# Fitting a nanobody to a DUF1311 domain

How can a binder grip a surface that mixes greasy helices, scattered charges and glycines that offer little but backbone? That is the problem this DUF1311 domain-containing protein from Alphaproteobacteria poses for a nanobody. All structures and binding effects here are computed, not measured.

Target: MKRLAFLIAAMLATVTVAHAQQIPRYDAAAYCRQISDTGGGSAVVYNGCMDMEQNAYNKRKPQWPSLPAKTRAYCDSLARMGGGGSYTVLDGCIDMEIGAVGSTPALALEWQGTYL

Starting nanobody: QVQLVESGGGLVQAGGSLRLSCTASGYTSSIVLMAWYRQAPGKERELVAAIFPRGKTAYADSVKGRFTISRDNTKNTVSLQMDSLKPEDTAVYYCNAITFSLRILEFLSFWGQGTQVTVSS

Numbering runs sequentially along each chain, not by an antibody scheme. Each trial alters the best design so far and is compared with it.

## Trial 1: Ile98→Gly, Phe100→Tyr

In the binder's CDR3 loop, Ile98 rests on target Thr38 and Gly39, and Phe100 on target Met81 and Gly82. Does this variant bind better or worse?

Prediction: Far worse, with no reliable pose. Glycine may remove needed packing and loosen the loop, though tyrosine could share the blame.

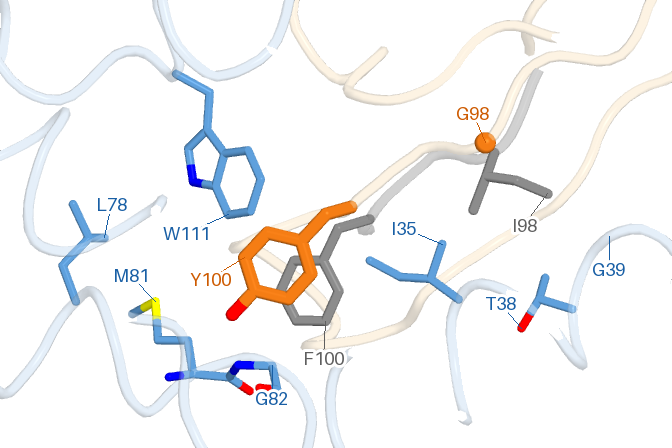
Ile98→Gly and Phe100→Tyr overlaid on the earlier pose near target Thr38 and Met81, with old side chains gray, new ones orange and target residues blue. Only one of the repeated predictions is pictured each time, with dashes for its possible hydrogen bonds; the description keeps to bonds found in a majority of the models.

## Trial 2: Val32→Asp, Arg54→Tyr

Val32 (CDR1) grazes target Ile35 and Tyr115. Arg54 (CDR2) pairs with target Asp95, close to target Lys59. Are these substitutions affinity-enhancing, reducing or neutral?

Prediction: Strongly reducing. No convincing complex forms, plausibly because a salt bridge disappears while a charge arrives beside nonpolar surface.

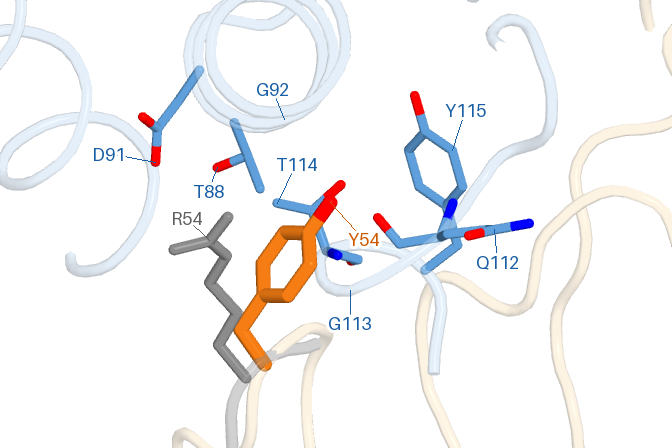
Arg54→Tyr overlaid on the earlier pose, near target Thr88, Asp91 and Gly92.

## Trial 3: Leu102→Arg, Phe107→Trp

In CDR3, Leu102 touches target Met81, while Phe107 lies against target Tyr31, Gln34, Ile35, Thr38 and Gly82. Should binding stay intact or change?

Prediction: It changes for the better, and both substitutions are kept. Arg102 still touches Met81. Trp107 gives up Thr38 but hydrogen-bonds to the Gly82 backbone. That bond may help, since indole carries a donor that phenylalanine lacks.

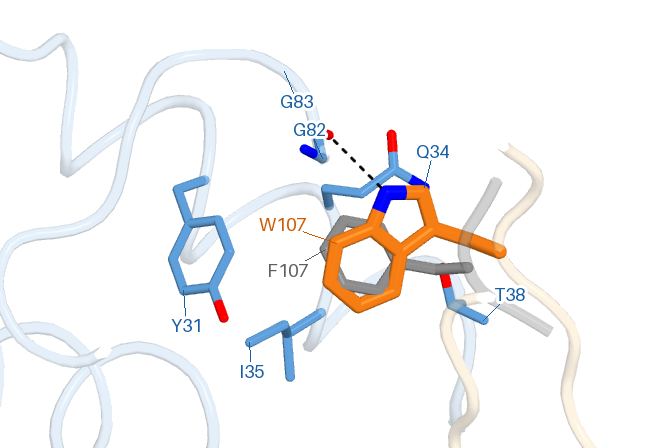
Phe107→Trp among target Tyr31, Gln34, Ile35 and Gly82.

## Trial 4: Ile31→Glu, Leu105→Lys

Ile31 (CDR1) brushes target Leu116, and Leu105 (CDR3) leans on target Met81. How does affinity change?

Prediction: It probably falls sharply. Glu31 only grazes target Thr114, Lys105 finds no stable partner, and binder Phe52 loses target Val45. Despite some new CDR1 packing, charges seem poor replacements for these nonpolar side chains.

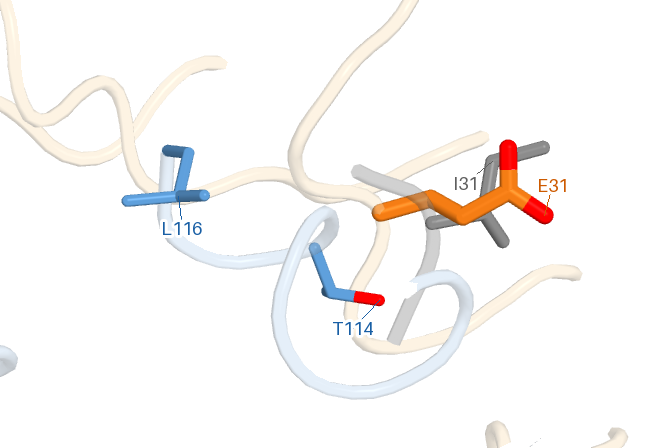
Ile31→Glu beside target Thr114 and Leu116.

## Trial 5: Lys56→Tyr, Ile98→Val, Ser109→Ala

Lys56 (CDR2) lies on target Met52. Ile98 covers target Thr38 and Gly39, while Ser109 (CDR3) touches Thr38 and hydrogen-bonds to its backbone. Is stronger binding predicted?

Prediction: Yes, and all three carry forward. Tyr56 spans target Met52 and Asn55, while Val98 and Ala109 both touch Thr38. The ring's broader coverage may outweigh the lost hydrogen bond.

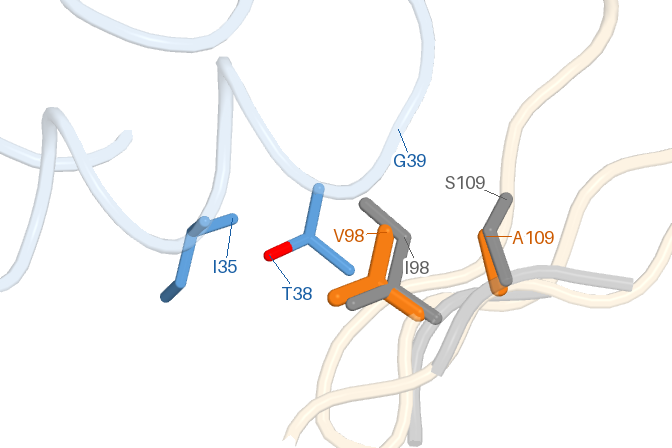
Ile98→Val and Ser109→Ala near target Ile35, Thr38 and Gly39.

## Trial 6: Leu33→Phe, Ile51→Thr, Phe100→Tyr

Leu33 (CDR1) meets target Ile35, Ile51 (CDR2) skims target Leu116, and Phe100 covers target Met81 and Gly82. What happens to predicted affinity?

Prediction: It falls. Phe33 adds target Val45 and Tyr100 hydrogen-bonds to the Gly82 backbone, while Thr51 and binder Leu105 lose their contacts. These mixed changes do not clearly explain the decline.

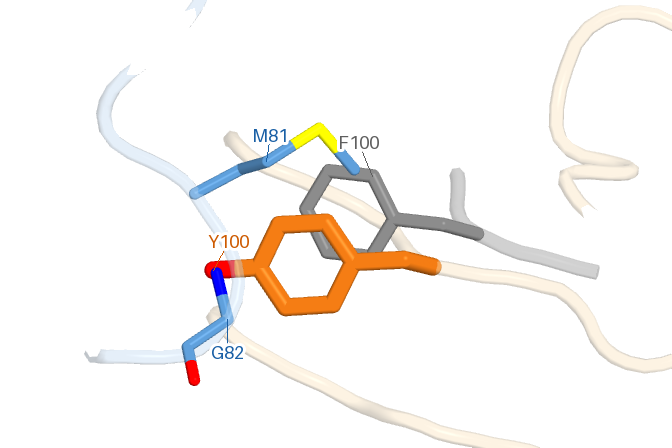
Phe100→Tyr beside target Met81 and Gly82.

## Trial 7: Ser29→Ala, Asn96→Asp

Ser29 (CDR1) and Asn96 (CDR3) only just reach target Gln112 and Gly39, respectively. Would this variant bind better or worse?

Prediction: About the same, so neither substitution is kept. Ala29 grazes target Gly113 and Leu116, and Asp96 target Gly39 and Gly40. Both positions remain marginal, which may explain the indifference.

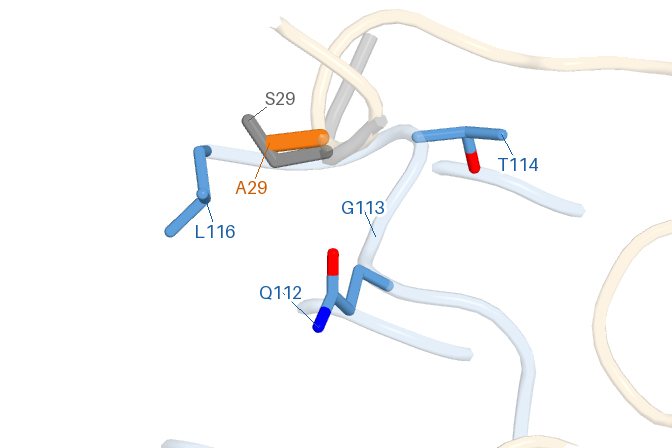
Ser29→Ala near target Gln112, Gly113 and Leu116.

## Trial 8: Tyr56→Glu, Val98→Leu, Phe100→Leu

Tyr56 covers target Met52 and Asn55, Val98 meets target Thr38, and Phe100 rests on target Met81 and Gly82. Is this set enhancing, reducing or neutral?

Prediction: Strongly reducing, with no dependable pose. Two rings vanish, and Glu56 may be repelled by target Asp51.

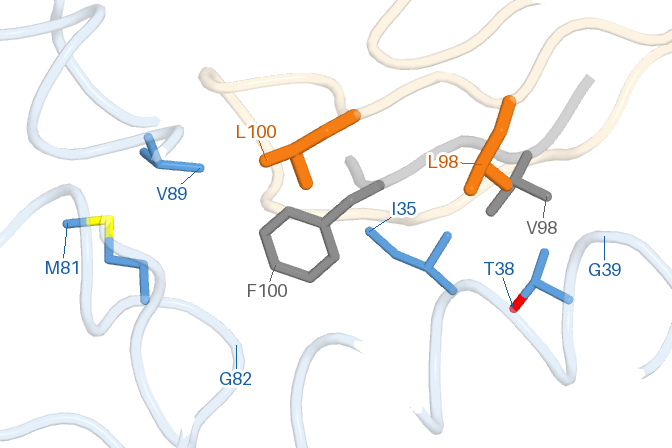
Val98→Leu and Phe100→Leu near target Thr38, Met81 and Gly82.

## Trial 9: Leu33→Pro, Phe52→Tyr, Ala109→Tyr

Leu33 touches target Ile35 and Ala109 target Thr38. Phe52 (CDR2) lies across target Val45, Gly48, Cys49 and Met52. Is binding preserved or changed?

Prediction: Changed, much for the worse, and the pose becomes uncertain. Proline could distort CDR1, and either tyrosine could crowd a close fit.

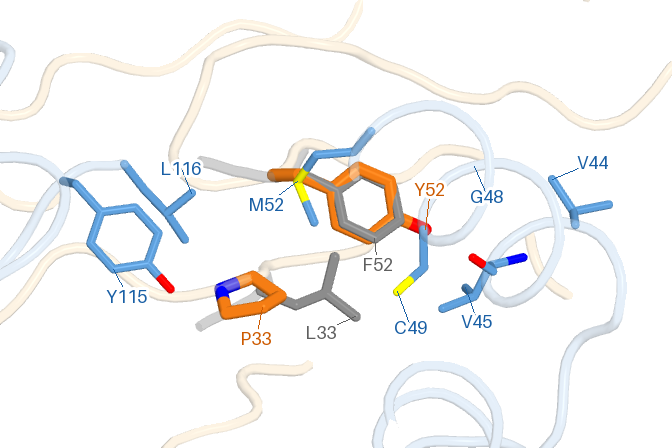
Leu33→Pro and Phe52→Tyr overlaid on the earlier pose, near target Val45, Gly48 and Met52.

## Trial 10: Pro53→Tyr, Arg54→Lys, Ala109→His

Pro53 (CDR2) contacts target Met52 and Tyr115, Arg54 now pairs with target Asp91, and Ala109 touches target Thr38. Which way does affinity move?

Prediction: Probably far down, as no credible complex emerges. Lysine preserves the charge, so crowding by the two new rings is a reasonable suspect.

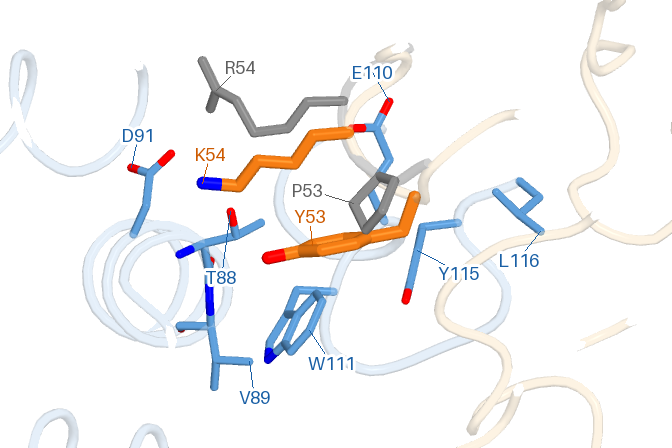
Pro53→Tyr and Arg54→Lys overlaid on the earlier pose, near target Asp91 and Tyr115.

## Trial 11: Ile31→Pro, Tyr59→Phe, Leu108→Ile

Ile31 rests on target Leu116. Tyr59 (CDR2) and Leu108 (CDR3) skim target Val44 and Thr38, respectively. Does the variant appear to bind more strongly?

Prediction: No, more weakly. Phe59 and Ile108 keep their faint contacts, but Pro31 disengages and binder Pro53 loses target Tyr115. A looser hold on the target's tail may be responsible.

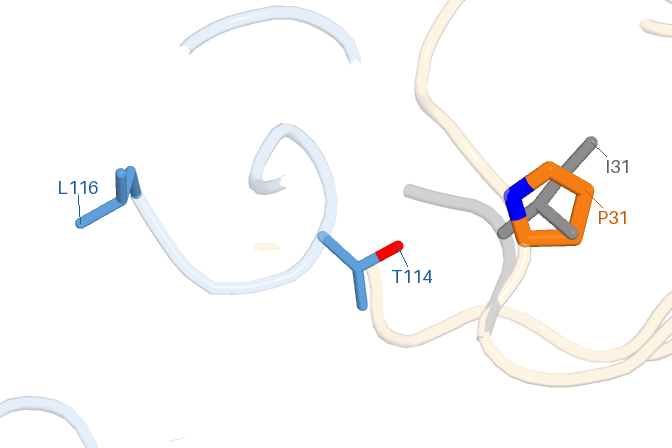
Ile31→Pro near target Thr114 and Leu116.

## Trial 12: Ile31→Trp, Pro53→Ile, Asn96→Ser

Ile31 touches target Leu116, Pro53 meets target Met52 and Tyr115, and Asn96 brushes target Gly39. How does predicted affinity respond?

Prediction: It falls steeply, and the pose shifts. Trp31 and Ser96 lack steady partners, Ile53 moves to target Leu107, Glu110 and Trp111, and binder Tyr37 leaves target Gly40. The added bulk may force a poorer arrangement.

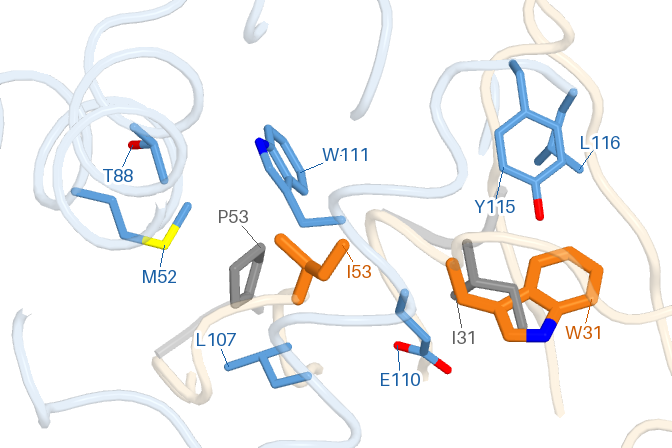
Ile31→Trp and Pro53→Ile near target Leu107, Glu110 and Trp111.

## Trial 13: Pro53→Thr, Tyr56→Trp, Leu108→Asn

Pro53 sits against target Met52 and Tyr115, Tyr56 covers target Met52 and Asn55, and Leu108 grazes target Thr38. Is binding better or worse?

Prediction: Better, and all three are retained. Thr53 keeps Tyr115, and Asn108 stays peripheral. Trp56 covers target Asp51, Met52 and Asn55 and hydrogen-bonds to target Gly48's backbone, making it the likeliest contributor, though it is not tested alone.

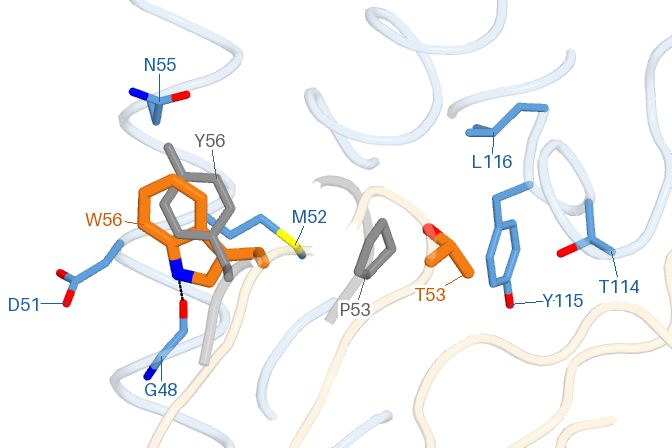
Pro53→Thr and Tyr56→Trp near target Gly48, Met52, Asn55 and Tyr115.

## Trial 14: Arg54→Lys, Trp56→Phe, Trp107→Phe

Arg54 pairs with target Asp91 and Asp95 and touches target Thr88 and Gly92. Trp56 and Trp107 pack against helices and hydrogen-bond to target Gly48 and Gly82, respectively. Is this set enhancing, reducing or neutral?

Prediction: Reducing. Lys54 keeps the salt bridges but sheds the packing, and both phenylalanines pack without hydrogen bonds. Charge and aromaticity alone appear insufficient.

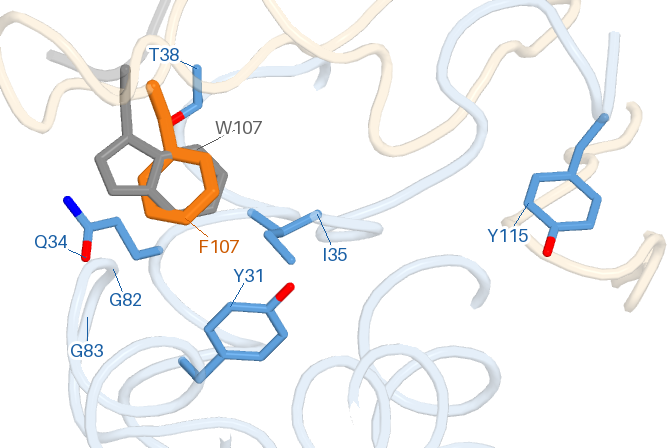
Trp107→Phe among target Tyr31, Ile35, Thr38 and Gly82.

## Trial 15: Thr53→Val, Tyr59→Arg, Ala109→Gln

Thr53 contacts target Tyr115, Tyr59 skims target Val44, and Ala109 meets target Thr38. Should binding hold or change?

Prediction: It changes, greatly for the worse, with no trustworthy pose. Every enlargement tried at binder position 109 accompanies this result, suggesting limited room, although other substitutions always come with it.

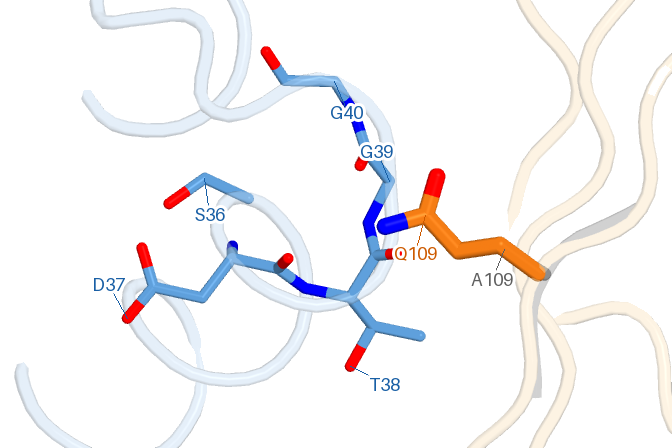
Ala109→Gln overlaid on the earlier pose, near target Asp37, Thr38 and Gly39.

## Trial 16: Val32→Lys, Leu33→Asp

Both binder residues touch target Ile35, and Leu33 also reaches target Val45. What does this do to affinity?

Prediction: It probably lowers it. Lys32 still meets Ile35, but Asp33 hardly reaches either partner. A short carboxylate likely suits this greasy patch poorly.

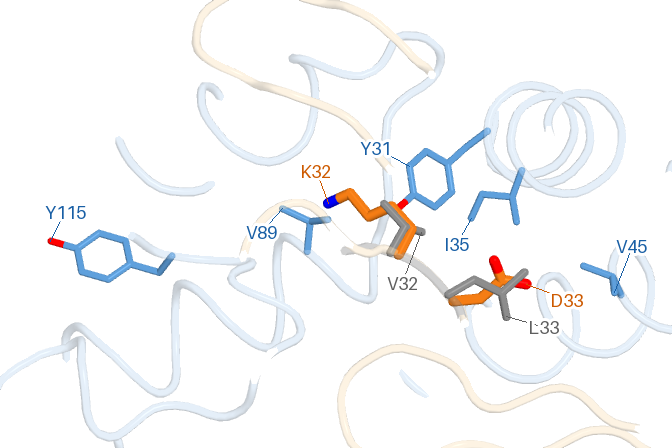
Val32→Lys and Leu33→Asp near target Ile35 and Val45.

## Trial 17: Val32→Tyr, Ala50→Ile

Val32 rests on target Ile35, and Ala50 (CDR2) grazes target Val45. Is tighter binding expected?

Prediction: No, it appears far weaker, and the binder finds no convincing placement. Both side chains grow, perhaps beyond the available space.

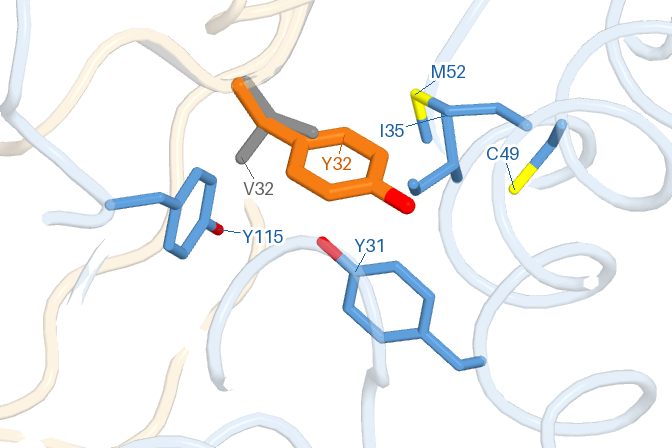
Val32→Tyr overlaid on the earlier pose, near target Tyr31, Ile35 and Tyr115.

## Trial 18: Ile31→Phe, Trp56→Thr, Val98→Ser

Ile31 touches target Trp111, and its backbone hydrogen-bonds to target Thr114. Trp56 spans target Gly48, Asp51, Met52 and Asn55, and Val98 meets target Thr38. How does predicted affinity change?

Prediction: It drops sharply, leaving no reliable pose. Threonine probably cannot replace the indole's broad contact, and the other substitutions may add to the loss.

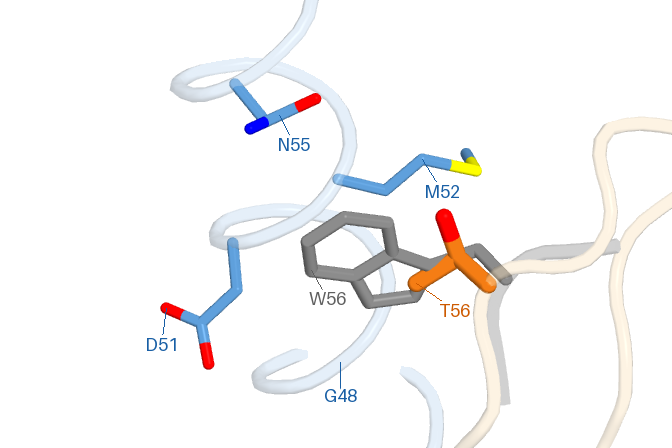
Trp56→Thr overlaid on the earlier pose, near target Gly48, Asp51, Met52 and Asn55.

## The resulting design

The best design overall comes from trial 13 and carries Pro53→Thr, Lys56→Trp, Ile98→Val, Leu102→Arg, Phe107→Trp, Leu108→Asn and Ser109→Ala. It is predicted to bind far better than the starting nanobody, with a confidently modelled interface.

Final nanobody: QVQLVESGGGLVQAGGSLRLSCTASGYTSSIVLMAWYRQAPGKERELVAAIFTRGWTAYADSVKGRFTISRDNTKNTVSLQMDSLKPEDTAVYYCNAVTFSRRILEWNAFWGQGTQVTVSS

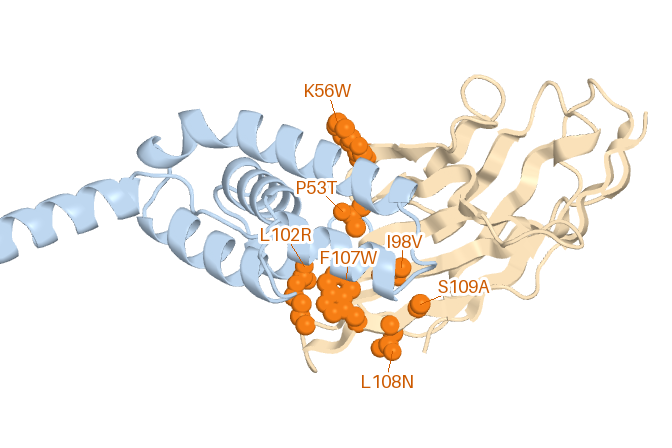
The whole final complex, with the target pale blue, the binder pale orange and the side chains that differ from the start as orange spheres.

## What this target wants from a binder

Because substitutions always come in groups, preferences at single positions are inferences. The predictions favor tryptophan at binder positions 56 and 107, covering helical surface and hydrogen-bonding to the backbones of target Gly48 and Gly82. They favor arginine at 54, which both packs and pairs with target Asp91 and Asp95.

Nonpolar binder side chains carry much of the rest: Phe52 on target Met52, Phe100 on target Met81, Val32 and Leu33 on target Ile35, and Ile31 on target Trp111. Binder Arg102 lies along target Leu78 and Met81, while framework Tyr37 and Leu47 hold the target stretch from Gly40 to Val45.

Beside target Thr38, the predictions favor a β-branched hydrophobe at binder position 98 and a small residue at 109. They disfavor added bulk at binder positions 31, 32, 53 and 109, charges at 31 to 33, and giving up the rings at 56 and 100.